A binder to this site on the AlpA family phage regulatory protein from Enterobacterales faces mixed chemistry: helices that present leucines and a tryptophan beside basic side chains, bordered by loops with exposed backbone. It has to cover the nonpolar surface without leaving nearby polar groups short of partners. The binder here is a nanobody (VHH) of 122 residues. All structures and binding outcomes below are computational predictions, and none has been measured experimentally.

Target sequence: MKAQNHSLSALPTTGMIRPKNLALLLGISESTIWRKVKNGTLPRPIKLSERVSAFDAIEINHWLVECRGETL

Starting nanobody: QVQLAESGGGLVQAGGSLRLSCAASGRISRILDMGWFRQAPGKERDFVAGIIVIRDSTYYADSVKGRFTITRDNYKNTLYLQMDSLKPEDTAVYYCKGFVFDSGVEEFVHVWGQGTLVTVSS

Co-folded model of the target and the binder:
Amino acid sequence: MKAQNHSLSALPTTGMIRPKNLALLLGISESTIWRKVKNGTLPRPIKLSERVSAFDAIEINHWLVECRGETL
Amino acid sequence: QVQLAESGGGLVQAGGSLRLSCAASGRISRILDMGWFRQAPGKERDFVAGIIVIRDSTYYADSVKGRFTITRDNYKNTLYLQMDSLKPEDTAVYYCKGFVFDSGVEEFVHVWGQGTLVTVSS
Repeated sequence: MKAQNHSLSALPTTGMIRPKNLALLLGISESTIWRKVKNGTLPRPIKLSERVSAFDAIEINHWLVECRGETL
Repeated sequence: QVQLAESGGGLVQAGGSLRLSCAASGRISRILDMGWFRQAPGKERDFVAGIIVIRDSTYYADSVKGRFTITRDNYKNTLYLQMDSLKPEDTAVYYCKGFVFDSGVEEFVHVWGQGTLVTVSS
């Protein structure tokens, strides 16, 4: 039995993803995350509070699926 | 600059097997998704099978489910498609496609291979 319960090898399918965790999952820096949000190549985060933003896992997964098939 | 190169196509009798390979070369920091598509003469390009690398999950078109197996060699940046129980309907040019982060230009890019022909005779 594998006892690991915090693997970074899998992107969540639902819920919120903090910017640092998304950076780790995509294999890029957090500063690259923000540059790509600013230029529109990565979905915008949701503001959870005045100091906290996070990415909707559903939106991130849709963004990845669009790459696979170029489906609308 | 990222390039994909397919190989392993050819002529095979119905019921036979082939294994396609897709090698990625160039400056690649992170592969996010890879897959296989095919285009039969006079038809549009159709999805065959894919791997969402960062979810560690595979997907198959219904028409190939149970007959085709997609795998990836993480060390060689190589994608494979094992095609078993081939049918004449599988005759097509097979294309490899990738969604990658190119660290040289710091962009997410879509990359297509040149295609490899698979002909399944009855």

Residues are numbered sequentially along each chain, not by an antibody scheme. Every change is made in the binder, and each design is built on and compared with the current lead, initially the starting nanobody.

The first design makes the change Arg55Asn in CDR2, where the arginine lies against target Leu11 and Thr13. The modelled interface deteriorates, and the starting nanobody remains the lead. No reliable binding arrangement emerges, so the asparagine's contacts are unknown. The shorter side chain may fail to replace the arginine's packing in this setting.

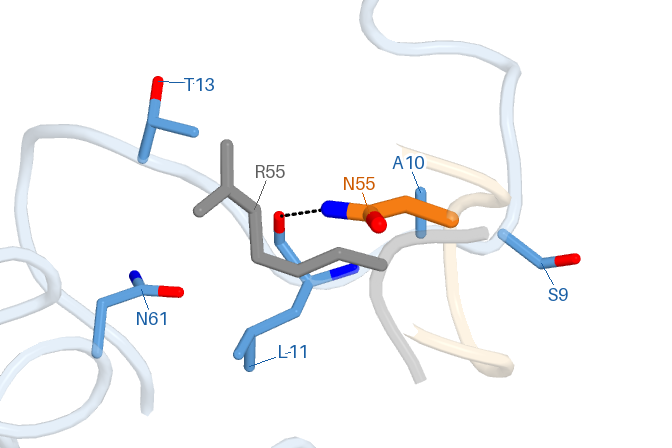
Arg55Asn near target Leu11, Thr13 and Asn61, with the old side chain in gray, the new one in orange and target residues in blue. Only one of the repeated predictions is pictured each time, with dashes for its possible hydrogen bonds; some don't hold up in repeat predictions, and the text doesn't count them.

Ile54Leu + Glu106Asp + Glu107Asp alters CDR2 and CDR3 together. Ile54 forms a backbone-to-backbone hydrogen bond with target Leu11 and touches Leu11 and Leu64. Glu106 pairs with target Arg35 and bonds through its backbone to Lys36, while Glu107 forms a salt bridge with Lys36. The predicted effect is strongly positive, and this design becomes the current lead.

The nanobody settles into a new position. Leu54 keeps the Leu11 contacts and trades target Leu64 for Leu25, Asp106 retains the glutamate's interactions, and Asp107 only grazes Lys36. Binder Asp33 and Phe37 now reach target Leu72, and binder Phe99 reaches Arg68, although binder Arg30 and Leu32 lose some packing. The gain may come from a better overall fit, but it cannot be assigned to any one change.

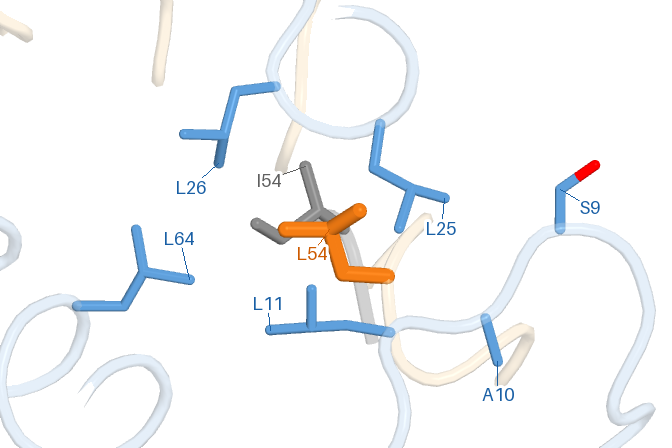
Ile54Leu with target Leu11, Leu25, Leu26 and Leu64.

Gly35Ser adds a side chain at a CDR1 position that has no stable contact with the target. The design comes out behind in the prediction. The serine finds no partner either, and binder Asp33 and Phe37 lose target Leu72, which suggests an indirect disturbance of neighboring residues.

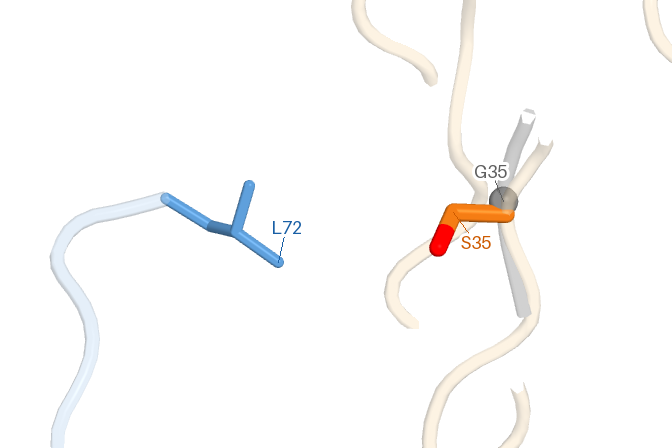
Gly35Ser with target Leu72.

In Arg30His + Arg55His + Asp56Val, the CDR1 arginine being replaced donates a hydrogen bond to the backbone of target Leu25. Arg55 by now bonds to target Asn61, and Asp56 has no lasting contact. The combination is computed to be unfavorable. His55 preserves the Asn61 bond and Val56 touches target Ala10, but His30 rests against Leu26 and Gly27 without the backbone bond, and binder Phe108 loses target Leu26. The missing hydrogen bond is a plausible cause, though it is not isolated here.

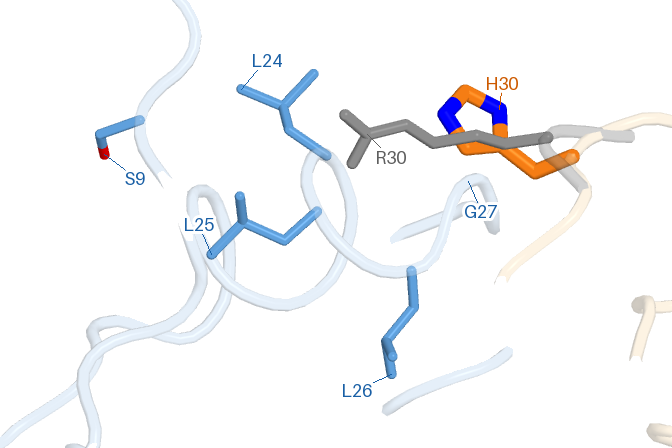
Arg30His with target Leu24, Leu25, Leu26 and Gly27.

Arg30Tyr + Leu54Phe + Thr58Phe introduces three aromatic rings. Arg30 bonds to the target's Leu25 backbone, Leu54 engages Leu11 and Leu25, and Thr58 in CDR2 makes no steady contact. The modelled interface deteriorates sharply. The complex cannot be placed with confidence, so crowding by the rings and loss of the arginine's bond are only possible explanations.

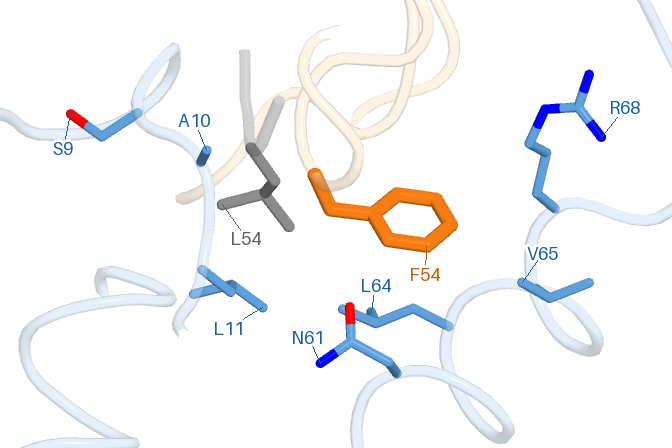
Leu54Phe with target Leu11, Asn61, Leu64 and Val65.

Ser57Gln lengthens a CDR2 side chain that does not consistently touch the target. The predicted effect is negative. Gln57 also stays unengaged, while binder Asp33, Phe37 and Phe47 all lose target Leu72. The contacts do not reveal how the change causes these losses.

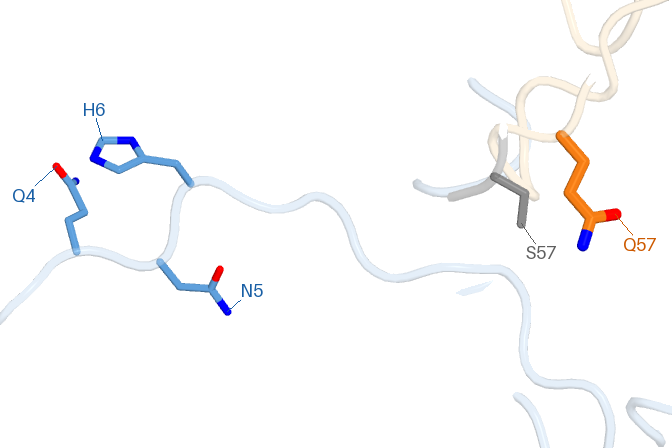
Ser57Gln with target Gln4, Asn5 and His6.

Phe101Thr replaces a CDR3 ring that lies against target Ile28, Thr32 and Lys36. The modelled interface improves substantially, and the change is carried into a new lead.

Thr101 forms a hydrogen bond with the backbone of target Leu26 and sits against Gly27 and Ile28. As the nanobody repositions, its Asp106 gives up target Arg35 and Lys36 and bonds to the backbone of target Ser29. Binder Arg30 regains target Leu26 and binder Ile52 reaches Arg68, while Leu54 leaves target Leu25. A small hydroxyl-bearing residue probably suits this stretch because it can approach the backbone and bond to it, which a phenyl ring cannot do.

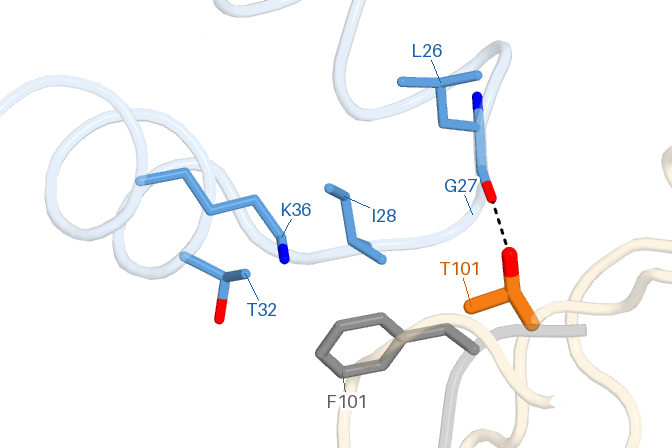
Phe101Thr with target Leu26, Gly27, Ile28, Thr32 and Lys36.

Leu54Asn places an amide where the leucine touches target Ser9 and Leu11 and pairs with the Leu11 backbone. This design falls far behind in the prediction. Asn54 merely brushes target Ser9, Ala10 and Leu11, and the backbone bond disappears. Added contacts from binder Arg30 to target Gly27 and from Phe108 to Lys36 do not compensate, and Phe108 also loses target Cys67. Nonpolar packing at position 54 likely helps hold the two backbones together.

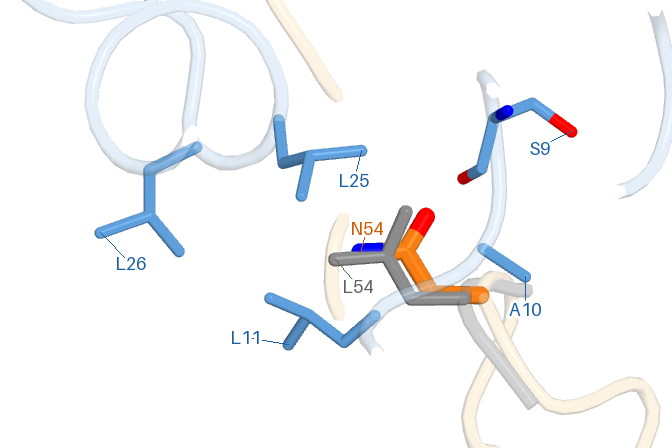
Leu54Asn with target Ser9, Ala10 and Leu11.

Arg30Glu reverses the charge of a residue that bonds to the backbone of target Leu25 and touches Leu26. It is computed to be unfavorable. Glu30 keeps the Leu26 contact but loses the hydrogen bond, presumably because a carboxylate cannot donate to a backbone carbonyl as a guanidinium group can.

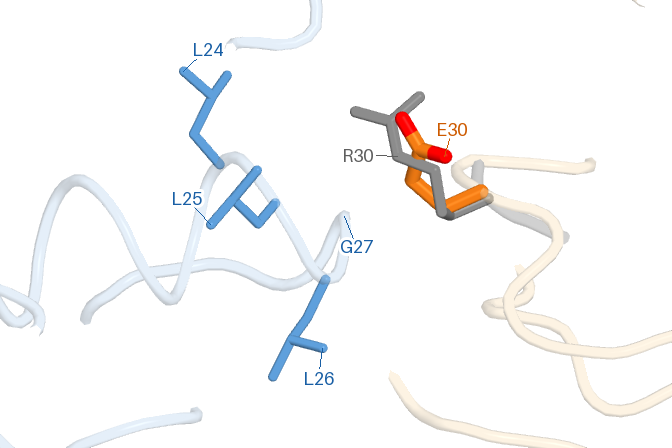
Arg30Glu with target Leu24, Leu25 and Leu26.

Ile52Ser shrinks a CDR2 side chain that rests on target Arg68 and Leu72. The modelled interface deteriorates. Ser52 scarcely reaches Arg68, binder Arg55 ends up close to that same positive charge, and binder Phe108 loses target Ile28. Reduced packing and charge repulsion may both contribute.

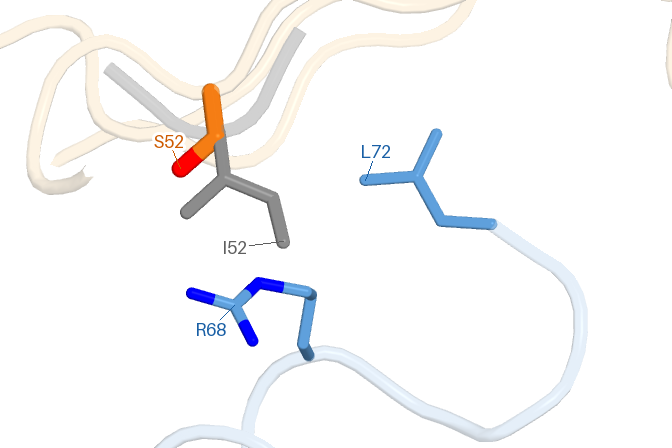
Ile52Ser with target Arg68 and Leu72.

Arg55Asn is next made in the current lead, where the arginine forms a hydrogen bond with target Asn61. The design comes out ahead in the prediction and takes over as the lead.

Asn55 keeps the Asn61 bond, lies against target Leu11 and bonds to its backbone. The complex readjusts so that framework residues Phe37 and Phe47 meet target Arg68 and binder Ile52 meets Asn61. In exchange, binder Ser29 loses target Gly27 and binder Arg30 loses Leu26. The same change was unfavorable in the starting nanobody, so the intervening changes have probably brought position 55 to where a short amide can bridge Leu11 and Asn61.

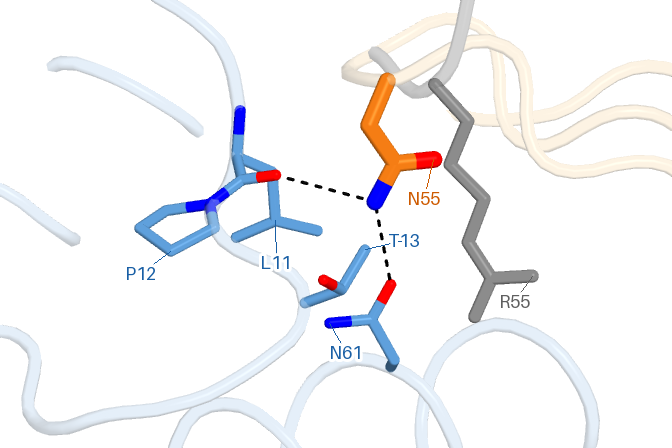
Arg55Asn with target Leu11, Pro12, Thr13 and Asn61.

Arg30Gly + Gly50Leu + Lys97Arg changes a residue in each CDR. Arg30 now bonds to the backbones of target Leu24 and Leu25, Gly50 is in marginal contact with Arg68, and Lys97 bonds to the backbones of Arg68 and Glu70. The predicted effect is negative. Gly30 has no stable contact, while Leu50 and Arg97 both lie against target Arg68, the latter without the lysine's bonds. The added packing apparently does not repay the lost hydrogen bonds, although the individual costs are unresolved.

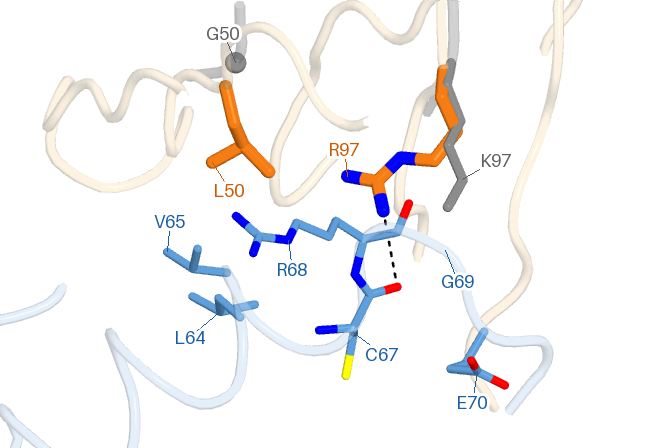
Lys97Arg and Gly50Leu with target Cys67, Arg68, Gly69 and Glu70.

Asp106Arg replaces a CDR3 carboxylate that bonds to the backbone and side chain of target Ser29 and to Thr32. It is computed to be highly unfavorable, and no dependable arrangement of the complex results. Arginine cannot accept those hydrogen bonds, and it would probably bring bulk and positive charge close to target Arg35 and Lys36.

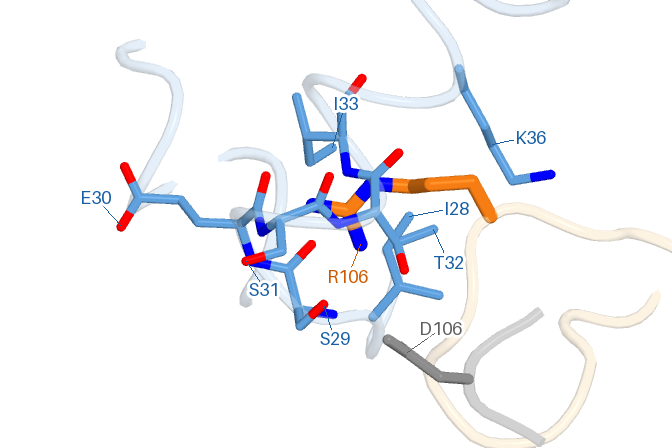
Asp106Arg, with the variant superimposed on the earlier design's arrangement, near target Ser29, Thr32 and Lys36.

Ile52Ser + Thr101Phe + Asp107Val acts on both CDR2 and CDR3. Ile52 touches target Asn61 and Leu64, Thr101 bonds to the Leu26 backbone beside Gly27, and Asp107 now has a salt bridge with Lys36. The modelled interface deteriorates markedly.

The nanobody moves, returning Phe101 to target Ile28, Thr32 and Lys36 and binder Asp106 to Arg35 and Lys36. Ser52 and Val107 make only glancing contact with target Arg68 and Lys36, respectively. Binder Phe37 and Phe47 lose Arg68, and Asn55 loses its bond to the Leu11 backbone. The result agrees with the earlier single changes at positions 52 and 101, leaving the valine's share unknown.

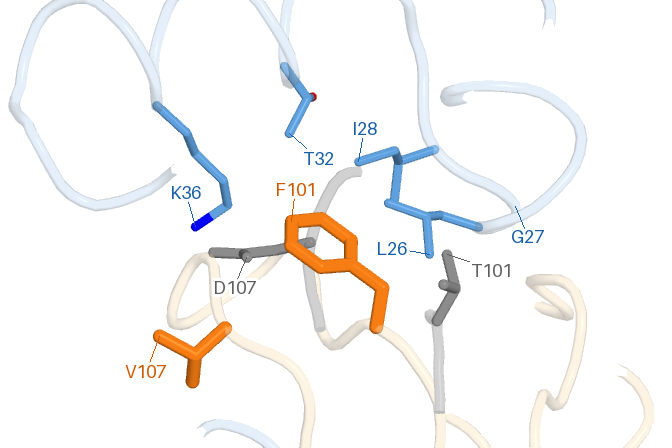
Thr101Phe and Asp107Val with target Leu26, Ile28, Thr32 and Lys36.

Phe99Tyr + Asp107Asn + Phe108Leu is confined to CDR3. Phe99 covers target Trp63, Leu64 and Cys67, Asp107 pairs with Lys36, and Phe108 spans Leu26, Ile28, Lys36 and Trp63. The design comes out far behind in the prediction. The nanobody is displaced, and none of the new residues holds a steady contact. Individually conservative changes may together undo the aromatic packing and charge pairing that seat this loop.

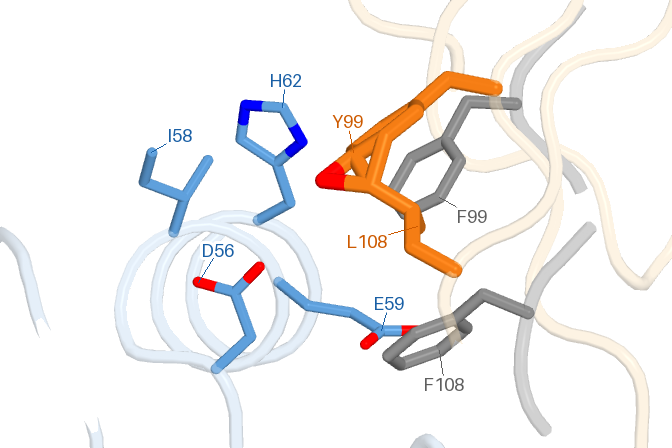
Phe108Leu and Phe99Tyr, with the old binder superimposed on the new arrangement, near target Asp56, Ile58, Glu59 and His62.

Tyr59Trp enlarges a CDR2 ring that rests against target Val65. The predicted effect is strongly negative. Trp59 has no stable contact, and the binder shifts so that its Phe37 and Phe47 leave target Arg68 and its Ile52 leaves Asn61. Binder Ser29 and Arg30 recover target Gly27 and Leu26. The larger indole may not fit the arrangement that the tyrosine supports.

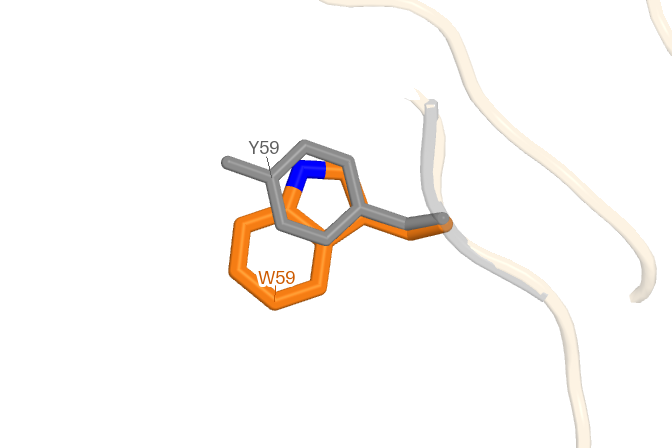
Tyr59Trp, with the old binder superimposed on the new arrangement and no target residue near enough to draw.

In Arg30Asn + Gly50Asn + Leu54Ile, the outgoing arginine bonds to the backbones of target Leu24 and Leu25, the glycine skims Arg68, and the leucine both touches Leu11 and pairs with its backbone. The combination is computed to be very unfavorable. Asn30 loses steady contact, Asn50 lies against target Arg68, and Ile54 touches Leu11 without the backbone bond. Binder Ile52 also loses target Asn61. Losing backbone bonds in both CDR1 and CDR2 is a likely cause. Isoleucine did make the Leu11 bond in the starting nanobody, so it is not inherently incompatible with it.

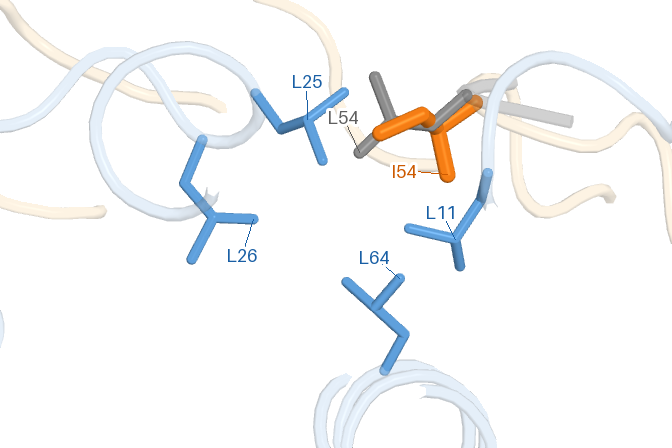
Leu54Ile with target Leu11, Leu25, Leu26 and Leu64.

Asp33Asn neutralizes a CDR1 residue that forms a salt bridge with target Arg68. The modelled interface deteriorates. Asn33 bonds to the backbone of target Leu64 instead. Because the two side chains are nearly the same size, the charge pairing is probably what matters.

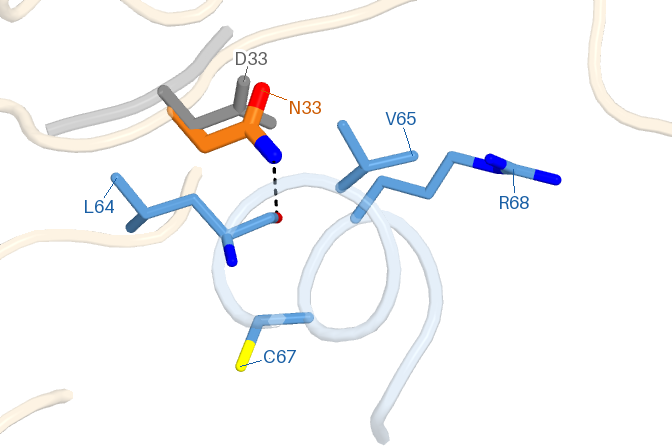
Asp33Asn with target Leu64 and Arg68.

The best design overall carries Ile54Leu + Arg55Asn + Phe101Thr + Glu106Asp + Glu107Asp. It comes out far ahead of the starting nanobody in the prediction, and its interface is modelled with confidence.

Final nanobody: QVQLAESGGGLVQAGGSLRLSCAASGRISRILDMGWFRQAPGKERDFVAGIIVLNDSTYYADSVKGRFTITRDNYKNTLYLQMDSLKPEDTAVYYCKGFVTDSGVDDFVHVWGQGTLVTVSS

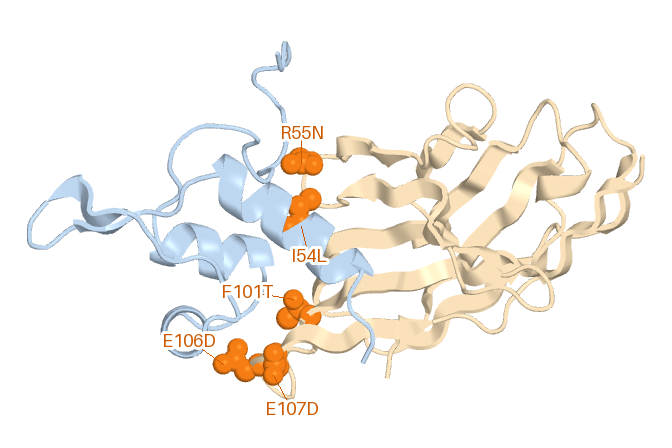
The final complex, with the target in pale blue, the binder in pale orange and side chains that differ from the start as orange spheres.

Against this target, the predictions favor hydrogen bonds to exposed backbone, arranged around a nonpolar center. On the binder, that means a long donor, Arg30, for target Leu24 and Leu25, and a small hydroxyl, Thr101, for Leu26. It also means an aliphatic Leu54 at target Leu11 and, once the other changes are present, a short amide, Asn55, between Leu11 and Asn61. Acidic side chains are favored at binder position 33, facing target Arg68, and at 106, facing Ser29 and Thr32. Ile52 and Tyr59 supply packing along the target helix that carries Asn61 and Val65.

Binder Phe99 and Phe108 cover the patch around target Trp63, Asp107 pairs with Lys36, and Lys97 bonds to the backbones of Arg68 and Glu70, but these residues were varied only in combination, so their individual importance is less certain. The predictions disfavor a positive charge at binder position 106, loss of charge at 33, an acid at 30, small polar residues at 52 or 54, a phenyl ring at 101 and a larger ring at 59. They also caution against enlarging binder Gly35 or Ser57, even though neither makes steady contact with the target.